The target is a DUF4019 domain-containing protein from Burkholderia ubonensis. Its binding site combines an exposed β-strand edge, the adjoining face of the sheet, and a hydrophobic patch on neighboring helices.

Target sequence: MNKTAFKTKIGMLCMSLLIALPALADSSASADALLNSASTLLQRIDAGRDDELWKSTAEFVRSTMSQEKFSSAIKQARQSVGAVAKRSWASVSRLEFAAGGAVPKGLYANIDFATTLADGRIVYELVSLKQGDDGQWYLTGYQPRLPKIEKGVSP

Starting binder, a 72-residue miniprotein: MKAKDYDEDTKLTEDEIEEKISGLFFFILLELEEKLKKKGATEKEIEEAYNKFMEKMKSQVKVEWKFKKKED

Structure prediction before any mutation:
């Protein structure tokens, strides 16, 4: 897949040309946008910016729980991590779900961050997102994990 | 920060699919667990509900891919 020659004509015409963009050239641009969105969400989680985070959360999640429960869950999960020194994304996974199930159809993604704590330990933070109808990525989950078997088998 | 420098053709294993589904629906699963605990569900009943949810989501998954950052 070549990222070159990709052109977004958002002027007068690109509104009706959506079919070509998401399917062909966008795996690279889509991945960059995804990684940027996940990083922004993590910054908001770090800062405790609950209102901004709530507005960046997928609608089906927001219809499932109150903002208060959402904020509490995020704070609790984030507190389990402790002081962060740096983050580096480690893997991206994409899952597409069909219609007719318990969750909205569409494209979902996980980004796993290898996060170095201030004390030098490495933990993993899984940031999970769904692509909305507007093409933007919305939060669906945040799950920090200690390396359960950090020596488990690498692939 | 470019994802295309990684292997896009790697498919998720069964265990990886479950891990990723649990992450994607983290908040839904939290709400499910809380609801069941308030009803007095045992740990086993909560595990059964989780497994049913997971089986449902696995049946709904059409495509799954992963990319890893450049290997060590």
């Amino acid at each position: 897949m070549n990222k070159t020659a990709f052109k977004t004509k958002i002027g007068m015409l690109c509104m009706s040309l959506l079919i070509a963009l998401p399917a062909l050239a966008d795996s690279s641009a889509s991945a960059d946008a995804l990684l940027n969105s996940a990083s922004t969400l993590l910054q908001r989680i770090d800062a405790g910016r609950d209102d901004e985070l709530w507005k960046s959360t997928a609608e089906f999640v927001r219809s499932t729980m109150s903002q208060e429960k959402f904020s509490s869950a995020i704070k609790q999960a984030r507190q389990s991590v402790g002081a962060v020194a740096k983050r580096s994304w480690a893997s991206v996974s994409r899952l597409e779900f069909a219609a007719g199930g318990a969750v909205p159809k569409g494209l979902y993604a996980n980004i796993d961050f290898a996060t170095t704590l201030a004390d030098g330990r490495i933990v993993y933070e899984l940031v999970s997102l769904k692509q909305g109808d507007d093409g933007q990525w919305y939060l669906t989950g945040y799950q920090p994990r200690l390396p359960k078997i950090e020596k488990g088998v690498s692939p | 920060m470019k994802a295309k420098d990684y292997d896009e053709d790697t498919k998720l294993t069964e265990d990886e699919i479950e891990e990723k589904i649990s992450g994607l629906f983290f908040f839904i699963l939290l709400e499910l667990e809380e609801k069941l605990k308030k009803k007095g569900a045992t740990e086993k009943e909560i595990e059964e509900a989780y497994n049913k949810f997971m089986e449902k989501m696995k049946s709904q998954v059409k495509v799954e891919w992963k990319f890893k950052k450049k290997e060590d």

All structures and binding outcomes described here are computed, not measured. At the start, the binder's first helix lays L24, F25 and F27 against the sheet and the patch. Its second helix meets the target loop from A98 to V103, and its strand pairs with target V92, R94 and E96.

The first trial makes the replacement K2E in a binder loop, where the lysine grazes target D32. Predicted binding is about the same, and the starting design is kept. The glutamate puts a like charge near D32, apparently at little cost in so peripheral a position.

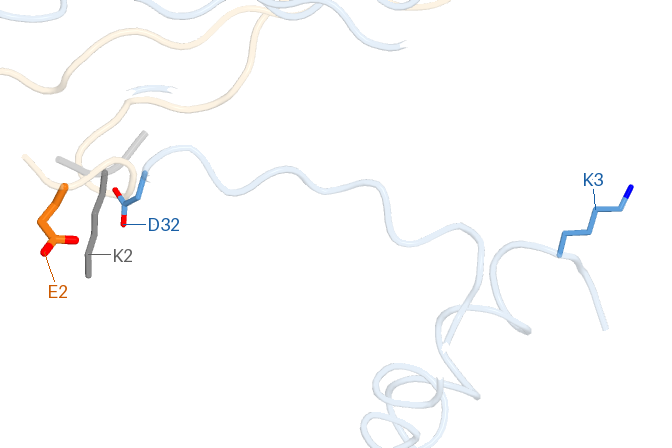
K2E near target K3 and D32, with the old side chain gray, the new one orange and target residues blue. In every panel, a dashed line is a polar contact in that particular model; a bond that most other predictions lack is treated as absent in the text.

F25L alters a first-helix residue that rests against target F60, F97, V103 and Y108. The modelled interface holds level, and F25 stays. Leucine retains only V103, while binder I28 gains target T64, so a smaller hydrophobic group seems adequate here.

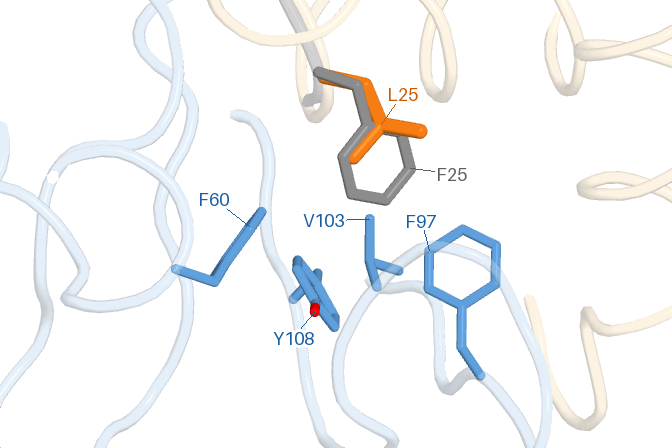
F25L among target F60, F97, V103 and Y108.

In the binder's strand, W65N replaces a tryptophan whose backbone hydrogen-bonds to that of target R94. The variant is predicted to bind more tightly and becomes the best design so far. Asparagine keeps the same bond and no contacts are gained, so they do not explain the result. Possibly a small polar group suits a position where the large ring has no steady packing partner on the target.

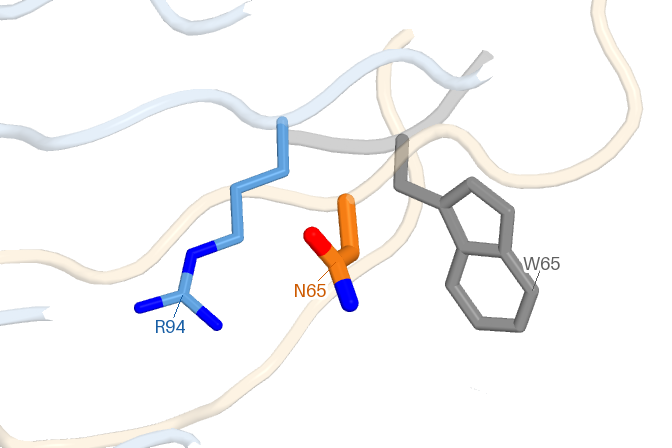
W65N beside target R94.

Q60P falls at the end of the second helix, where glutamine shares a backbone hydrogen bond with target A98 and lies against G101. The modelled interface deteriorates sharply, and the replacement is dropped. Proline only skims target E96, F97 and A98, the binder shifts, and its V63 loses a backbone bond to E96. Proline's rigid ring and missing amide hydrogen probably disturb the approach to the strand.

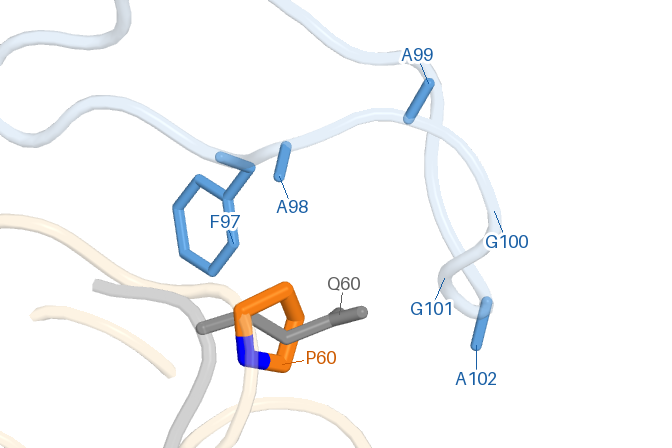
Q60P beside the target segment from F97 to A102.

F27N puts a polar side chain in place of a first-helix ring that contacts target V61, M65 and F70. Expected affinity changes little, so F27 remains. The binder repositions, with asparagine touching target F60, V61 and M65 and hydrogen-bonding to T64, which may offset the lost ring.

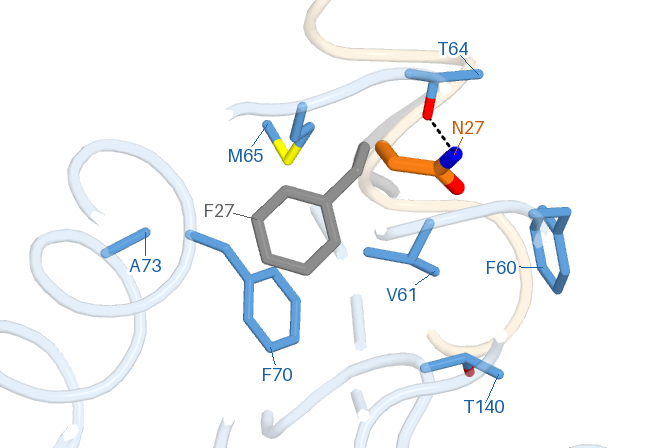
F27N with target F60, V61, T64, M65 and F70.

F25W enlarges the binder ring that sits among target F60, F97, V103 and Y108. This is computed to be unfavorable and is not kept. Tryptophan holds the other partners but loses F97. Since leucine is tolerated, the pocket seems to accept a modest reduction in size more readily than extra bulk.

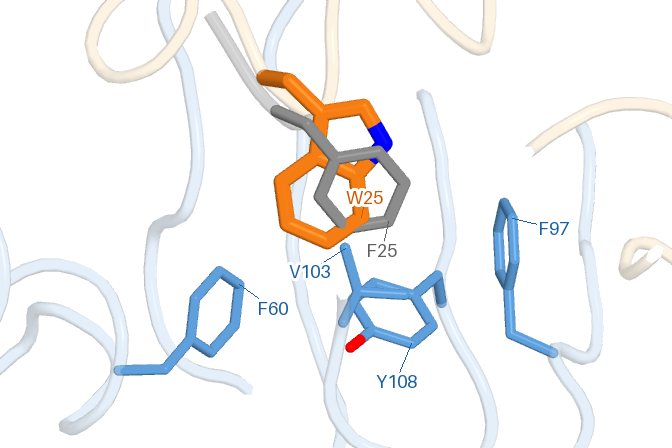
F25W among target F60, F97, V103 and Y108.

Farther along the first helix, E34R reverses a charge that forms a salt bridge with target K69. The replacement is computed to be roughly neutral, and E34 is retained. Arginine places a positive charge near that lysine, and binder E31 also loses its bridge to it, suggesting that these ion pairs contribute little.

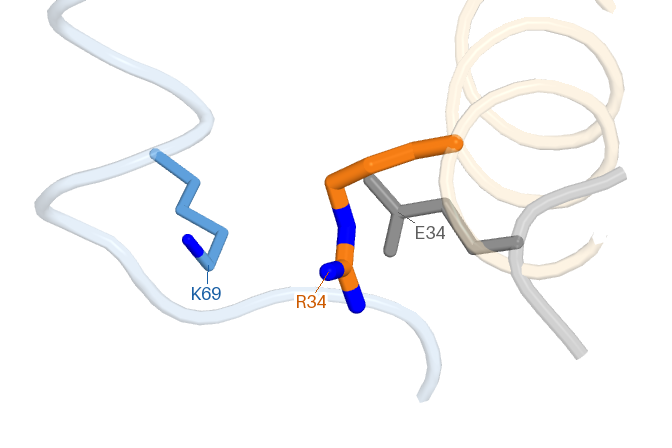
E34R near target K69.

S22V changes a first-helix serine in marginal contact with target Q143. The variant is predicted to bind about as tightly and is set aside. Valine merely brushes target F6 and Q143. The binder shifts, and its strand trades a backbone bond to target E96 for one to R94, perhaps an even exchange.

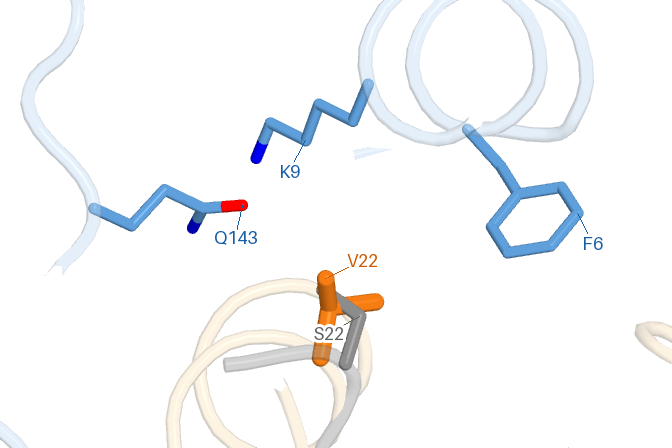
S22V near target F6, K9 and Q143.

I21Y+E47D+Y50H involves both binder helices. Beforehand, I21 lightly touches target L95 and F97, E47 has no lasting target partner, and Y50 leans on target F6. The combination is expected to reduce affinity and is discarded. Y21 settles against L95, but neither D47 nor H50 holds a target contact, and binder L12 and K20 lose their packing on target S93. These losses may matter, though no single replacement can be blamed.

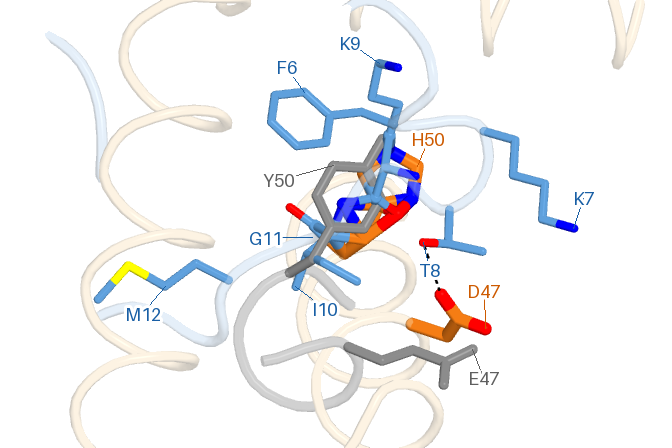
Y50H and E47D with the target segment from F6 to M12.

In F26Y+E31G+K62R, the original F26 grazes target F6 and Q143, E31 touches target T64 and pairs with its K69, and K62 bonds to target E96 through the backbone. The modelled interface is no better or worse, and the set is not adopted. Y26 rests on Q143, G31 loses the glutamate's contacts, and R62 keeps the backbone bond while reaching target A98. Small gains and losses may cancel.

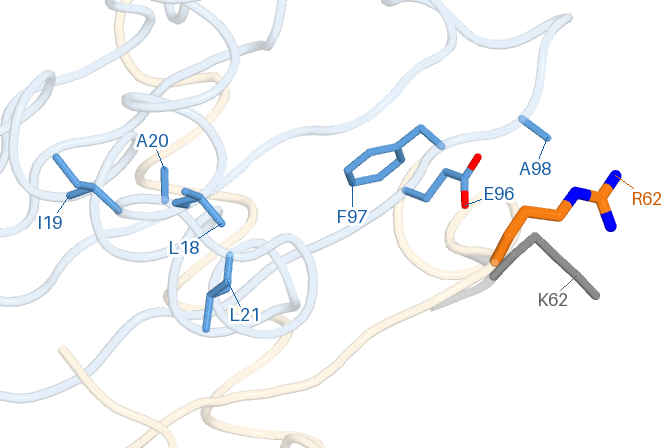
K62R with target E96, F97, A98 and the segment from L18 to L21.

F26Q acts alone on the first-helix ring that sits loosely by target F6 and Q143. The modelled interface improves greatly, making this variant, which also carries W65N, the best design so far. Glutamine lies against target G141 and Q143 and hydrogen-bonds to the backbone of Y142, although binder Q60 loses its backbone bond to target A98. The flexible amide probably satisfies a polar backbone group that neither phenylalanine nor tyrosine engages.

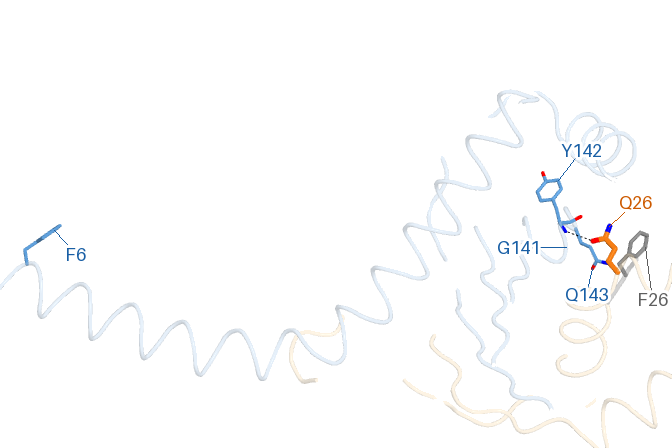
F26Q with target F6, G141, Y142 and Q143.

G23N adds a side chain to a first-helix glycine whose backbone hydrogen-bonds to target S128. Predicted binding stays level, so glycine is kept. Asparagine bonds to S128 and the backbone of target L126, and contacts L126 and G141. Binder K20, Q26 and F27 meanwhile give up some packing, which may balance the gain.

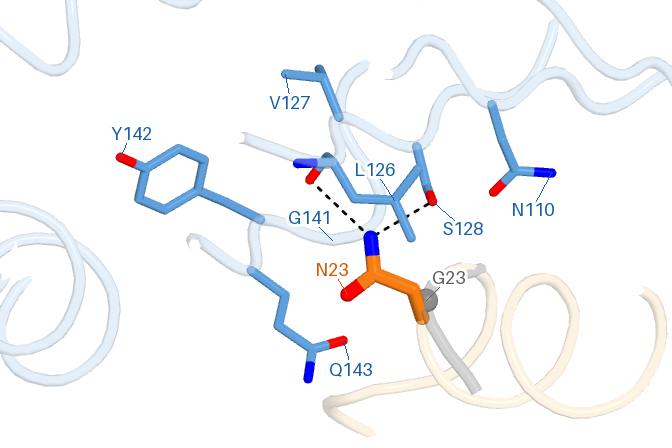
G23N near target L126, S128, G141 and Q143.

Q60P is now tried in the design containing Q26, where Q60 has only fleeting contact with target E96, F97, A98, G101 and A102. The variant is predicted to bind more weakly and is rejected. Proline retains just a light touch on E96. With no steady hydrogen bond to lose at this position, the penalty points to a backbone conformation that proline accommodates poorly.

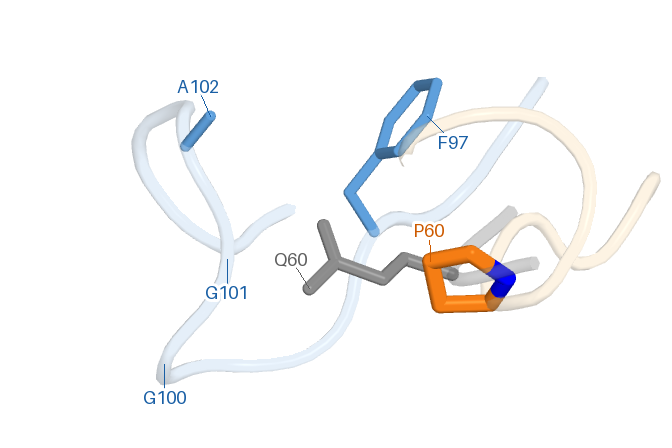
Q60P near target F97, G100, G101 and A102.

K20L removes a first-helix charge from beside target R145, where the lysine also lies along target L95 and N110. Affinity is expected to stay much the same, and the replacement is not carried forward. Leucine covers target S93, L95 and N110, and its backbone bonds to N110. Relieving the like-charge pairing seems insufficient by itself.

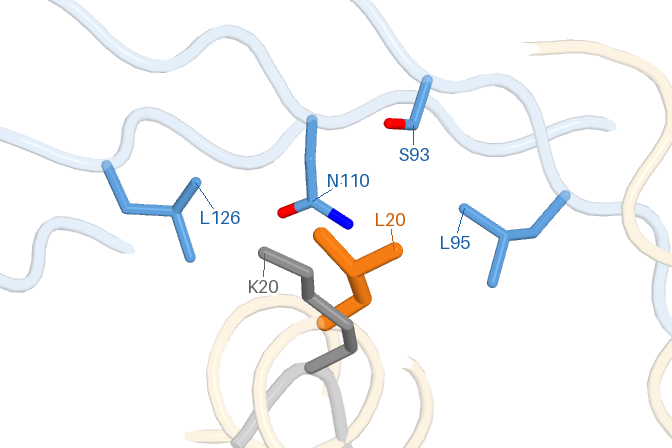
K20L with target S93, L95, N110 and L126.

S22E+F25G+V61D alters the first helix and the loop before the strand. Binder S22 bonds through its backbone to target Q143, F25 occupies the pocket of target F60, F97, V103 and Y108, and binder V61 rests on target L95 and F97. The set is computed to be strongly unfavorable and is dropped. E22 hardly reaches Q143, G25 has no stable contact, and D61 exchanges hydrophobic packing for a backbone bond to target A98. Binder G23 and L24 also lose their bonds to target S128 and T140. Stripping nonpolar cover from around F97 is a likely cause, and glycine may destabilize the helix, but the effects cannot be separated.

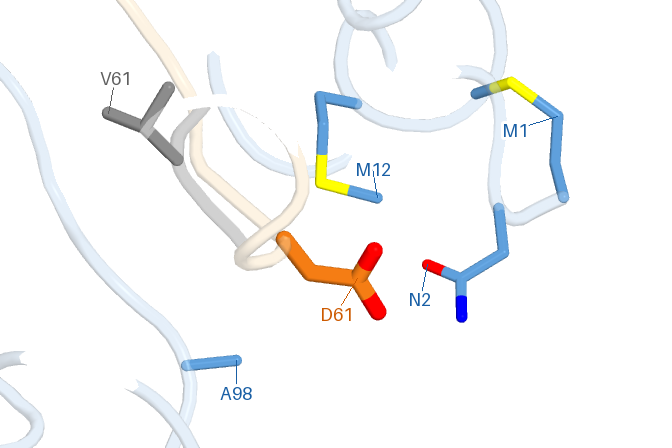
V61D with target M1, N2, M12 and A98, the old binder superimposed on the new pose.

K20E+G23N+V63W spans the first helix and the strand. K20 touches target L95 and N110 near R145, G23 bonds to target S128, and V63 only skims target R94 and L95. Together the replacements are expected to enhance affinity, giving a new best design so far. The binder shifts, and E20 hydrogen-bonds to target S93 and N110, while N23 keeps the S128 bond, touches target L126 and bonds to Q143. W63 lies against target R94, E96 and L107 and forms hydrogen bonds with E96, including a backbone pairing. The wider polar network and added packing may outweigh a lost salt bridge between binder E19 and target R145. G23N alone is neutral, and the credit belongs to the combination.

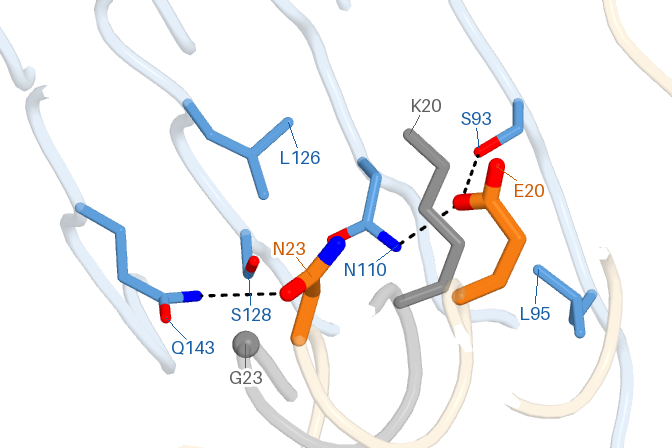
K20E and G23N with target S93, L95, N110, L126, S128 and Q143.

W63Q+K66H+F67L lies wholly in the binder's strand. W63 contacts target R94, E96 and L107, K66 touches target S93, and F67 leans on R94 while pairing with the backbone of target V92. The modelled interface is essentially unchanged in quality, and the previous residues stay. Q63 touches target L95, H66 hydrogen-bonds to S93, L67 keeps the V92 pairing, and binder E64 gains a backbone bond to R94. The strand appears to depend more on backbone pairing than on these particular side chains.

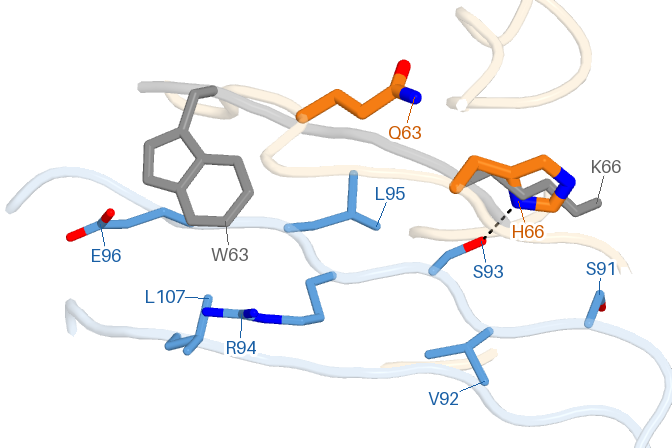
W63Q and K66H along target S91 to E96, with L107.

L24V shortens a first-helix side chain nestled among target L95, F97, Y108, A109 and N110, with its backbone bonded to T140. The variant is predicted to bind about equally well, and leucine is retained. Valine loses L95 and N110, but binder Q26 gains target G141, and binder F27 gains target L139 and a backbone bond to T140. The neighbors may thus compensate for the smaller residue.

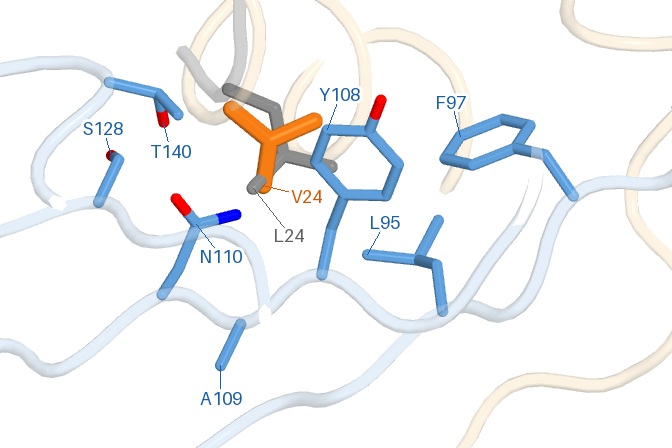
L24V among target L95, F97, Y108, A109, N110 and T140.

The best design overall carries K20E+G23N+F26Q+V63W+W65N. It is predicted to bind far more tightly than the starting design, and its interface is modelled with confidence.

Final sequence: MKAKDYDEDTKLTEDEIEEEISNLFQFILLELEEKLKKKGATEKEIEEAYNKFMEKMKSQVKWENKFKKKED

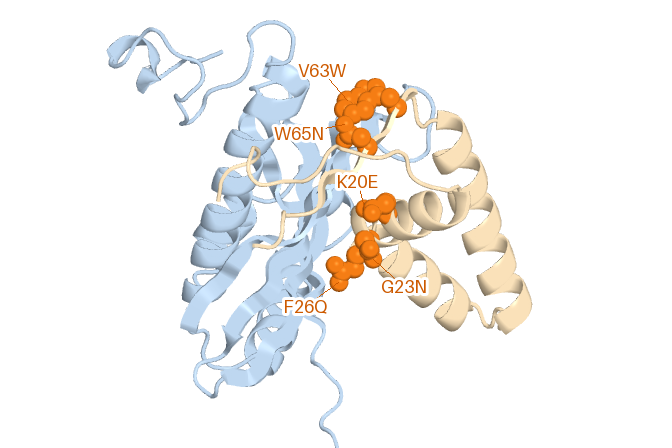
The whole final complex, with the target pale blue, the binder pale orange and side chains that differ from the start as orange spheres.

Against this target, the predictions favor a helix with a hydrophobic center and a hydrogen-bonding border. Binder I21, L24, F25, F27 and I28 cover the surface around target F60, M65, F97 and Y108, helped by binder F53, M57 and V61. Position 25 is best served by phenylalanine or leucine, while position 24 tolerates valine and position 27 even asparagine. At the border, the clearest preference is for glutamine at binder position 26, reaching the backbone of target Y142. Binder E20 and N23 extend this polar network and are favored in combination with W63.

The predictions also favor a binder strand paired along target V92, R94 and E96. Its side chains have some latitude, though asparagine is preferred to tryptophan at position 65. The charges at binder positions 2, 31 and 34 appear to matter little. The changes to avoid are proline at position 60, tryptophan at position 25, the set I21Y+E47D+Y50H, and combinations that remove the hydrophobic side chains at binder positions 25 and 61 together.